A phenylalanine sat on a loop beside a helical stretch rich in leucine and arginine, the only aromatic side chain in this site on the target, a polyketide cyclase/dehydrase from Thermomonosporaceae.

Target sequence: MSRVAVSAQAVSTASAERLFAVLTDWPRHGEWMPFTRAEGGQGVGAELRGWTGIGPVGFLDTMVITEWTPGRRVAVRHTGRLVRGEAYFETAPLPAGGTVVWAERLELPLGPLGRAGWLLIGPLVRALMRLGLRRLARLAERDEGAAPPGRAR

The starting minibinder, 63 residues long: SEIDEIVARGSIQLAKIFKKQGLTPREVFEDYTPEDMKILRDYLRKNATDADDEEFLAYLEAQ

Predicted complex (target, then binder):
């Protein structure tokens, strides 16, 4: 079984808590991550569903939340047939704002064929993740309370 | 190889979508190794048909 890792990060003038609040407001996921919509719950054990695609062409990404530290970290396990593995987002304070890291550890399908495909497409996945995080940072900076923080109840 | 060509086609289709999101060719292709850039370059030399293809090919040939 082959696994690959990919990660990206961004810096923002928004606080770590604000970055986390925007990040975990799942219905707003498509405002910062291109081609994607999401819905789901909050806290450990909650389910998430994401759809990535253009028009009628796309795939469903199902997940369960495995770690939840409000204002700081969310980790998930991908539970679908096509996308499997683990991911997390983590925010941290800076003197004048915060950072966000997005990391994925994915199981490759198709053995050597999946590895070959990843070698060519993986750089694009990272580029898209970097774009998404930059947009998340800008969204958090502009949207000072338009979206309530996620509530761990 | 046929696998390289299929994957290169998909990569270029994705790259066009990323360009529409505002990424430059450098931002799209910067993490590729020289070997993978060669696969993309060869694919585009054979298959380029539109302005985006030509822009990407021009970038990749300069590398």

Each step made one or two substitutions in the working design, meaning the best variant up to that point. Every structure and outcome here was computed, and none was measured at the bench.

## Step 1: Q21L and Y32M

With Q21L and Y32M, the binder was predicted to bind more weakly than the start. The pair removed an amide from helix 1 and an aromatic ring from a loop. Neither design could be placed reliably on the target, so no contact explained the loss.

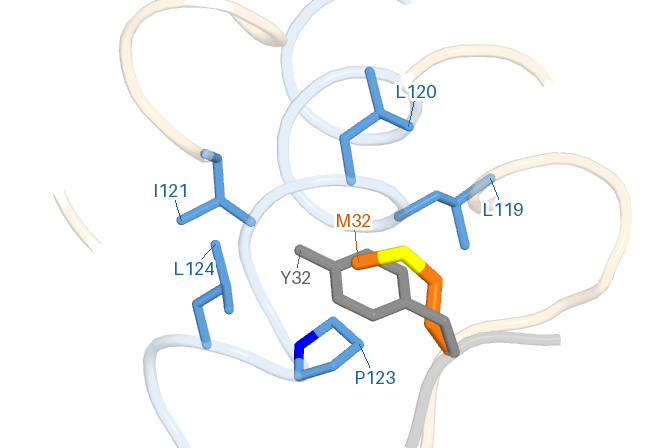
Y32M is shown with target Leu120, Pro123 and Leu124, the old side chain in gray, the new one in orange and the target's residues in blue. These views use one predicted model apiece and draw its polar contacts as dashes; the discussion ignores those that don't recur across predictions.

## Step 2: Q21N

Q21N was inferior to the start by the score. Asparagine kept the amide but held it one methylene closer to the backbone. Reach may have mattered, although both poses were too uncertain to show it.

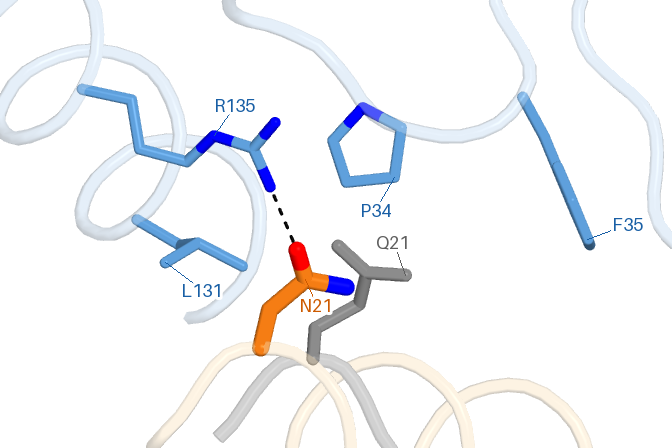
Q21N is shown with target Pro34, Phe35, Leu131 and Arg135.

## Step 3: S11A

S11A was predicted to improve binding greatly. The binder now took up a well-defined pose, with Ala11 on its first helix lightly touching target Leu120, Ile121 and Leu124. Those side chains offer a hydroxyl no hydrogen-bond partner, so serine was probably costly to bury there. Alanine's greater liking for helices may also have helped. This variant became the working design.

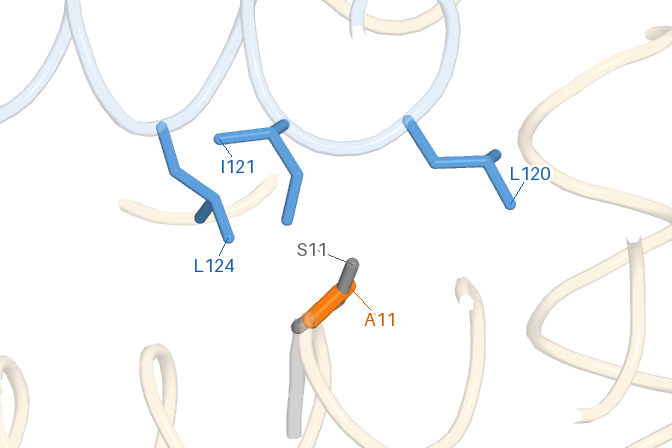
S11A appears with target Leu120, Ile121 and Leu124.

## Step 4: L23I

The L23I variant was predicted to bind far more weakly than the working design. Binder Leu23, in the loop after helix 1, had rested against target Leu131, and with isoleucine the pose became uncertain. The two side chains are equal in size, which suggested that branching next to the backbone suited this loop poorly.

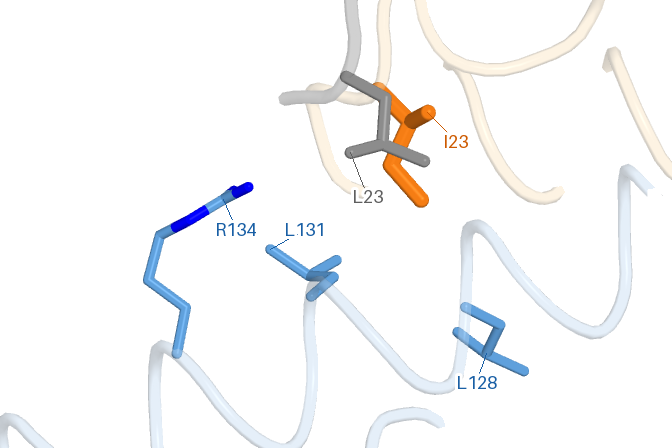
L23I is drawn with target Leu128, Leu131 and Arg134.

## Step 5: Q21A and L40P

Together, Q21A and L40P were predicted to impair binding severely. Binder Gln21 had lain against target Pro34 and Phe35 and hydrogen-bonded to target Arg135, partly through the backbone, while binder Leu40 had covered target Leu120. The variant had no dependable pose. Alanine lacks the amide and proline could have disrupted helix 3, so either might have been responsible.

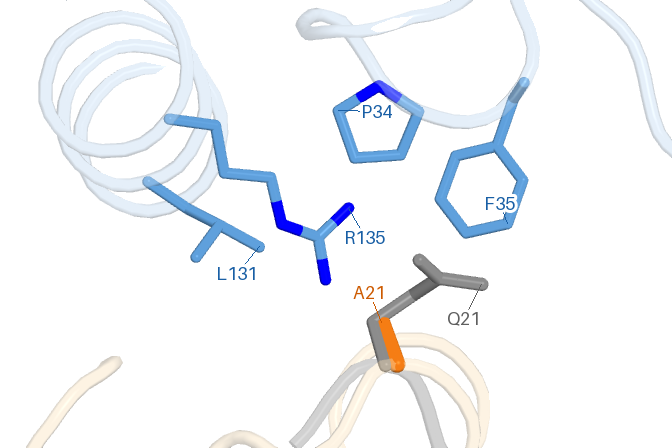
Q21A is shown with target Pro34, Phe35, Leu131 and Arg135, the variant laid onto the earlier pose.

## Step 6: V28L and Y32A

The combination of V28L and Y32A was superior by the score. On helix 2, binder Val28 had only grazed target Leu124 and Ala127, whereas the longer leucine settled against Leu124. Binder Tyr32 had covered target Leu120, Pro123 and Leu124 and hydrogen-bonded to the Leu120 backbone, but alanine merely brushed Pro123.

Elsewhere, binder Val7, Ala15 and Leu23 gained packing against target Ala116, Leu124 and Leu128, respectively, while binder Asp31 lost its packing against target Arg126. Removing the ring may have let the helices sit closer, though neither substitution was tested alone. Both were carried forward.

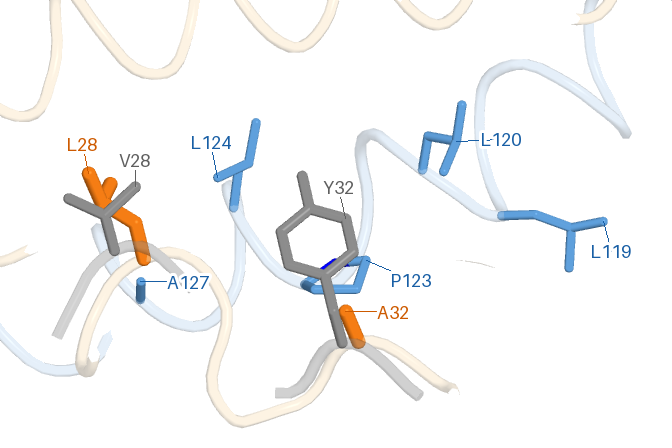
Y32A and V28L appear with target Leu120, Pro123, Leu124 and Ala127.

## Step 7: L28I

L28I left the binder far inferior to the new working design by the score. Leucine's contact with target Leu124 gave way to an unreliable pose. Shape seemed to matter, but branching near the backbone was an incomplete explanation, since valine had supported a pose here while binder Tyr32 was present.

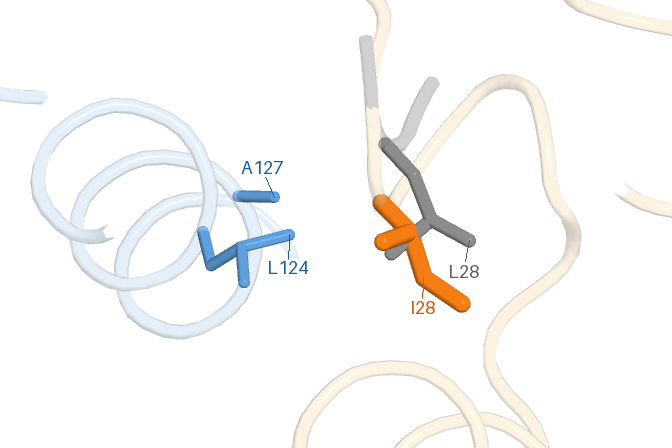
L28I is shown with target Leu124 and Ala127.

## Step 8: D31K

Predicted binding was much weaker after D31K. The binder's loop aspartate had leaned on target Pro123 and formed salt bridges with target Arg126 and Arg130. With lysine, no clear pose emerged, plausibly because the charge reversal turned attraction to those arginines into repulsion.

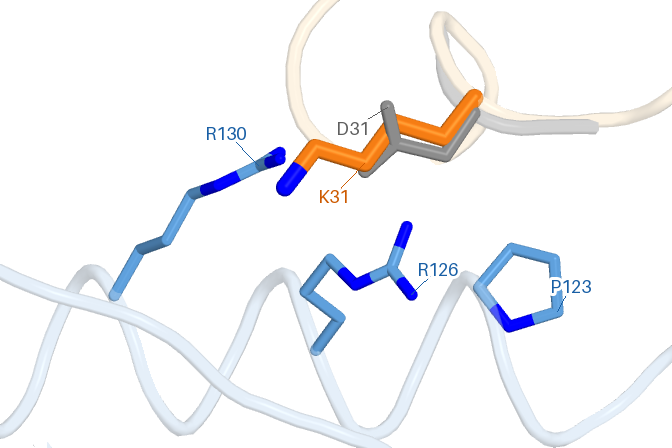
D31K is drawn with target Pro123, Arg126 and Arg130, the variant overlaid on the earlier pose.

## Step 9: I6L and A11G

I6L with A11G was predicted to impair binding. Binder Ile6 had just reached target Leu113, while leucine made no consistent contact. Binder Gly11 kept light contact with target Ile121 and Leu124 but lost alanine's touch on Leu120. Glycine may also have loosened helix 1, although the two effects could not be separated.

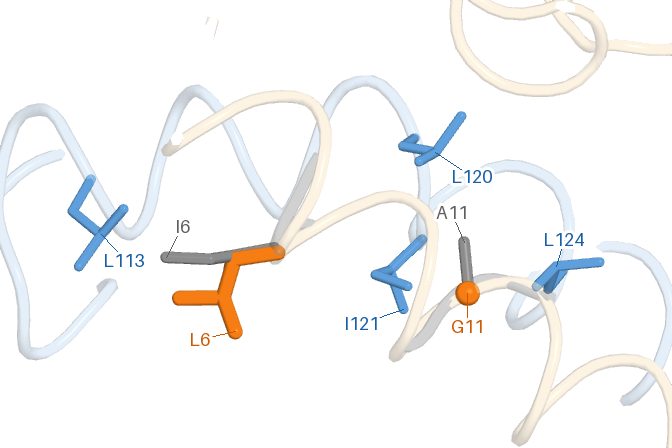
A11G and I6L appear with target Leu113, Leu120, Ile121 and Leu124.

## Step 10: G10F and Q21V

A binder carrying G10F and Q21V was predicted to bind far more weakly, and its placement was uncertain. Binder Gly10 had skimmed target Ile121, where a phenyl ring may have lacked room. Valine, meanwhile, had no amide to offer target Arg135 and less reach toward target Pro34 and Phe35. Either change could have caused the drop.

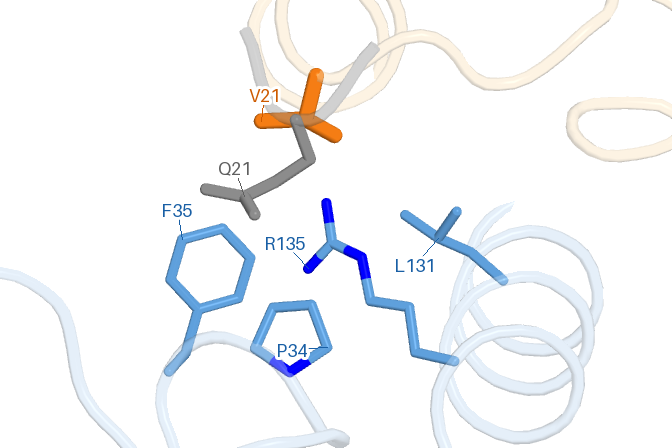
Q21V is shown with target Pro34, Phe35, Leu131 and Arg135, the variant superimposed on the earlier pose.

## Step 11: L23Y

By the score, L23Y was far inferior. Binder Leu23 had nestled against target Leu128 and Leu131, but the tyrosine met target Pro56 and Val57 in a different pose. The larger, polar-tipped ring probably did not fit the original space, and its new contacts did not compensate.

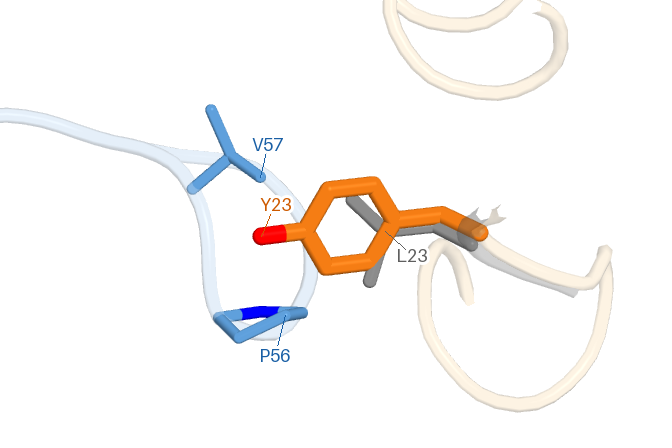
L23Y is shown with target Pro56 and Val57, the old binder laid onto the new pose.

## Step 12: L28A

L28A was predicted to impair binding sharply, leaving no trustworthy pose. A methyl group was presumably too short to replace leucine against target Leu124. Taken with L28I, this suggested that both reach and shape mattered here, at least with alanine at binder position 32.

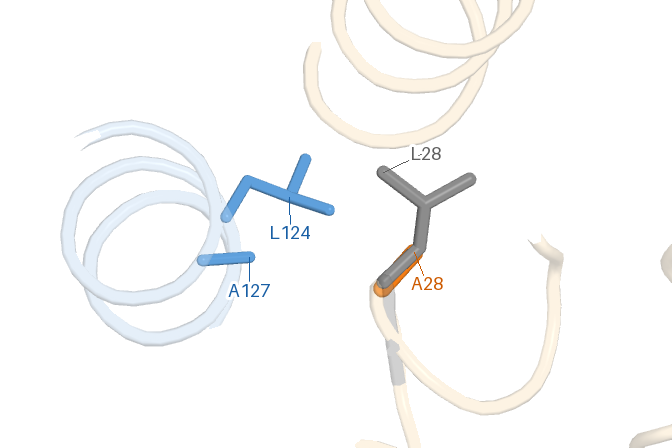
L28A appears with target Leu124 and Ala127, the variant laid onto the earlier pose.

## Step 13: L14Q

With L14Q, the design was predicted to bind much more weakly. Binder Leu14 had pressed against target Ile121 and Leu124 from helix 1, and the glutamine variant found no settled position. An amide is expensive to strip of water, and these hydrocarbon neighbors probably gave it little in return.

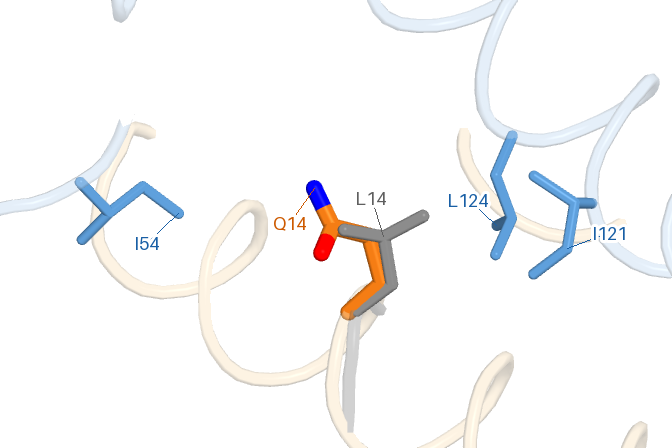
L14Q is drawn with target Ile54, Ile121 and Leu124, the variant overlaid on the earlier pose.

## Step 14: A8S and F29D

A8S and F29D gave a variant far inferior by the score, with an uncertain pose. Binder Ala8 had brushed target Leu120, and binder Phe29 had rested on target Leu124. Both substitutions put polar groups toward a hydrophobic surface. Trading a ring for a charge looked the harsher change, but it was not tested alone.

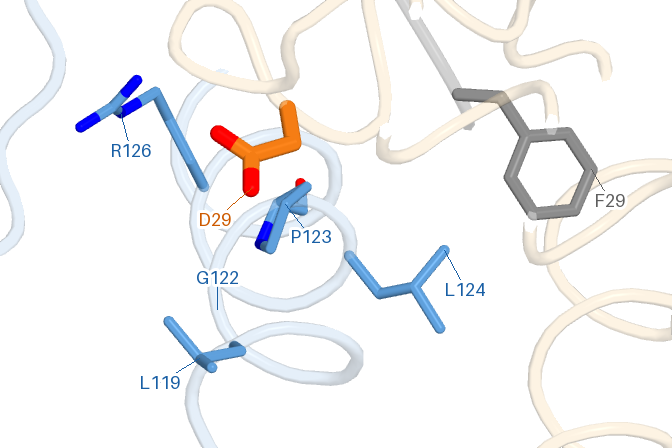
F29D is shown with target Leu119, Pro123, Leu124 and Arg126, the variant superimposed on the earlier pose.

## Step 15: D36G

The D36G variant was predicted to bind more tightly. Binder Asp36, on helix 3, had lain against target Leu120, whereas glycine only grazed Leu119 and Leu120. In the preceding loop, binder Asp31, Ala32 and Thr33 gained packing against target Arg126, Pro123 and Leu119, respectively. Taking a carboxylate off a leucine surface and letting the loop approach may have outweighed glycine's usual cost in a helix. The substitution joined the working design.

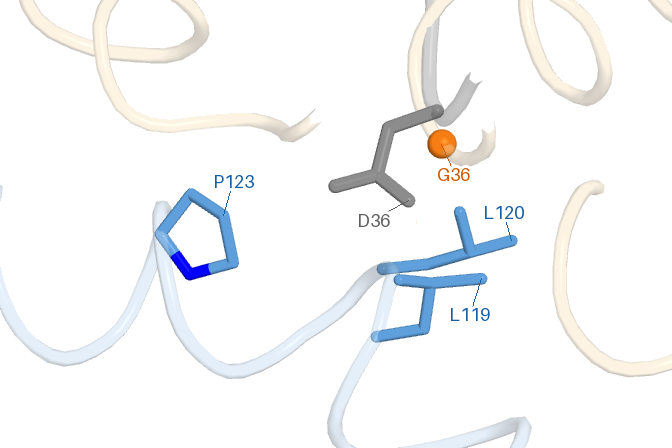
D36G appears with target Leu119, Leu120 and Pro123.

## Step 16: E35I

E35I left predicted binding essentially unchanged. On helix 3, binder Glu35 had packed against target Leu119, which isoleucine touched only lightly. A better chemical match may have been offset by poorer reach, and the working design kept glutamate.

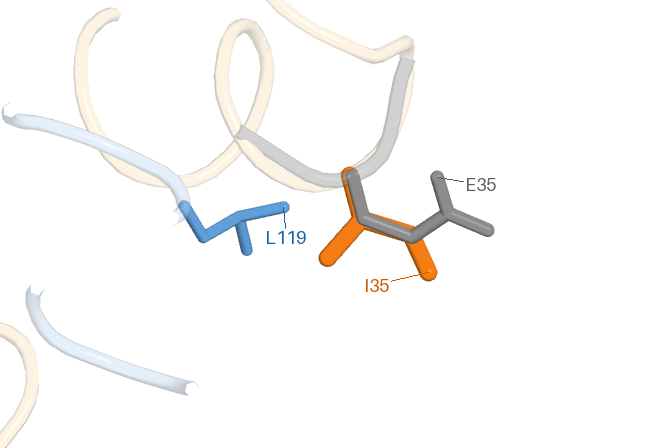
E35I is drawn with target Leu119.

## Step 17: A15S

A15S was about level with the working design by the score and was not retained. Alanine's packing against target Leu124 became a glancing contact with serine. Helix 1 thus tolerated a hydroxyl better here than at position 11, for reasons the contacts did not reveal.

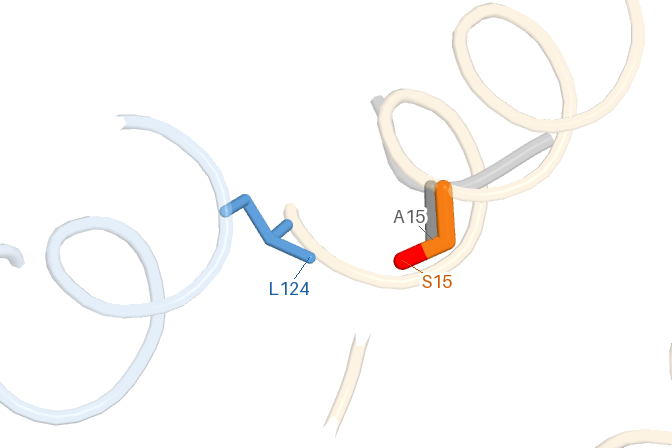
A15S is shown with target Leu124.

## The resulting design

The best design was that of step 15, carrying S11A, V28L, Y32A and D36G. It was predicted to bind far more tightly than the start, with a confidently modelled interface.

Its sequence: SEIDEIVARGAIQLAKIFKKQGLTPRELFEDATPEGMKILRDYLRKNATDADDEEFLAYLEAQ

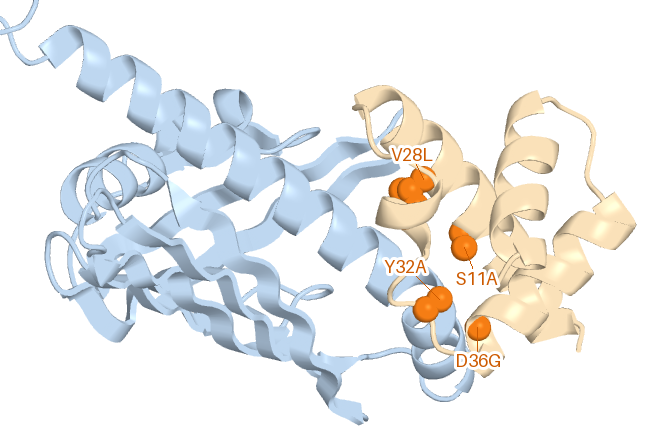
The whole final complex is shown with the target in pale blue, the binder in pale orange and the side chains that differ from the start as orange spheres.

## What the predictions favored

The predictions favored a closely fitted hydrophobic face around target Leu120 and Leu124. Binder Val7, Ala11, Ile39 and Leu40 met the former, while binder Leu14, Ala15, Phe18, Leu28 and Phe29 surrounded the latter. Leucine was preferred to every replacement tried alone at binder positions 14, 23 and 28, including its isomer at the last two.

Around that core, binder Ile17, Phe18 and Gln21 gathered on the target's loop phenylalanine, Phe35, and Gln21 also hydrogen-bonded to target Arg135. Every variant lacking that glutamine scored lower, though only Q21N isolated the position. Acidic side chains suited the other arginines, with binder Glu27, Glu30 and Asp31 pairing with target Arg134, Arg130 and Arg126, respectively. Of those three, only Asp31 was tested.

Small residues were favored where the binder approached closely: alanine at 11, glycine at 36 and, in company with Leu28, alanine at 32. Binder positions 15 and 35 each tolerated the one alternative tried. The predictions argued against polar side chains at binder positions 11 and 14, a positive charge facing the target's arginines, and changes in the size or shape of a leucine that already fitted.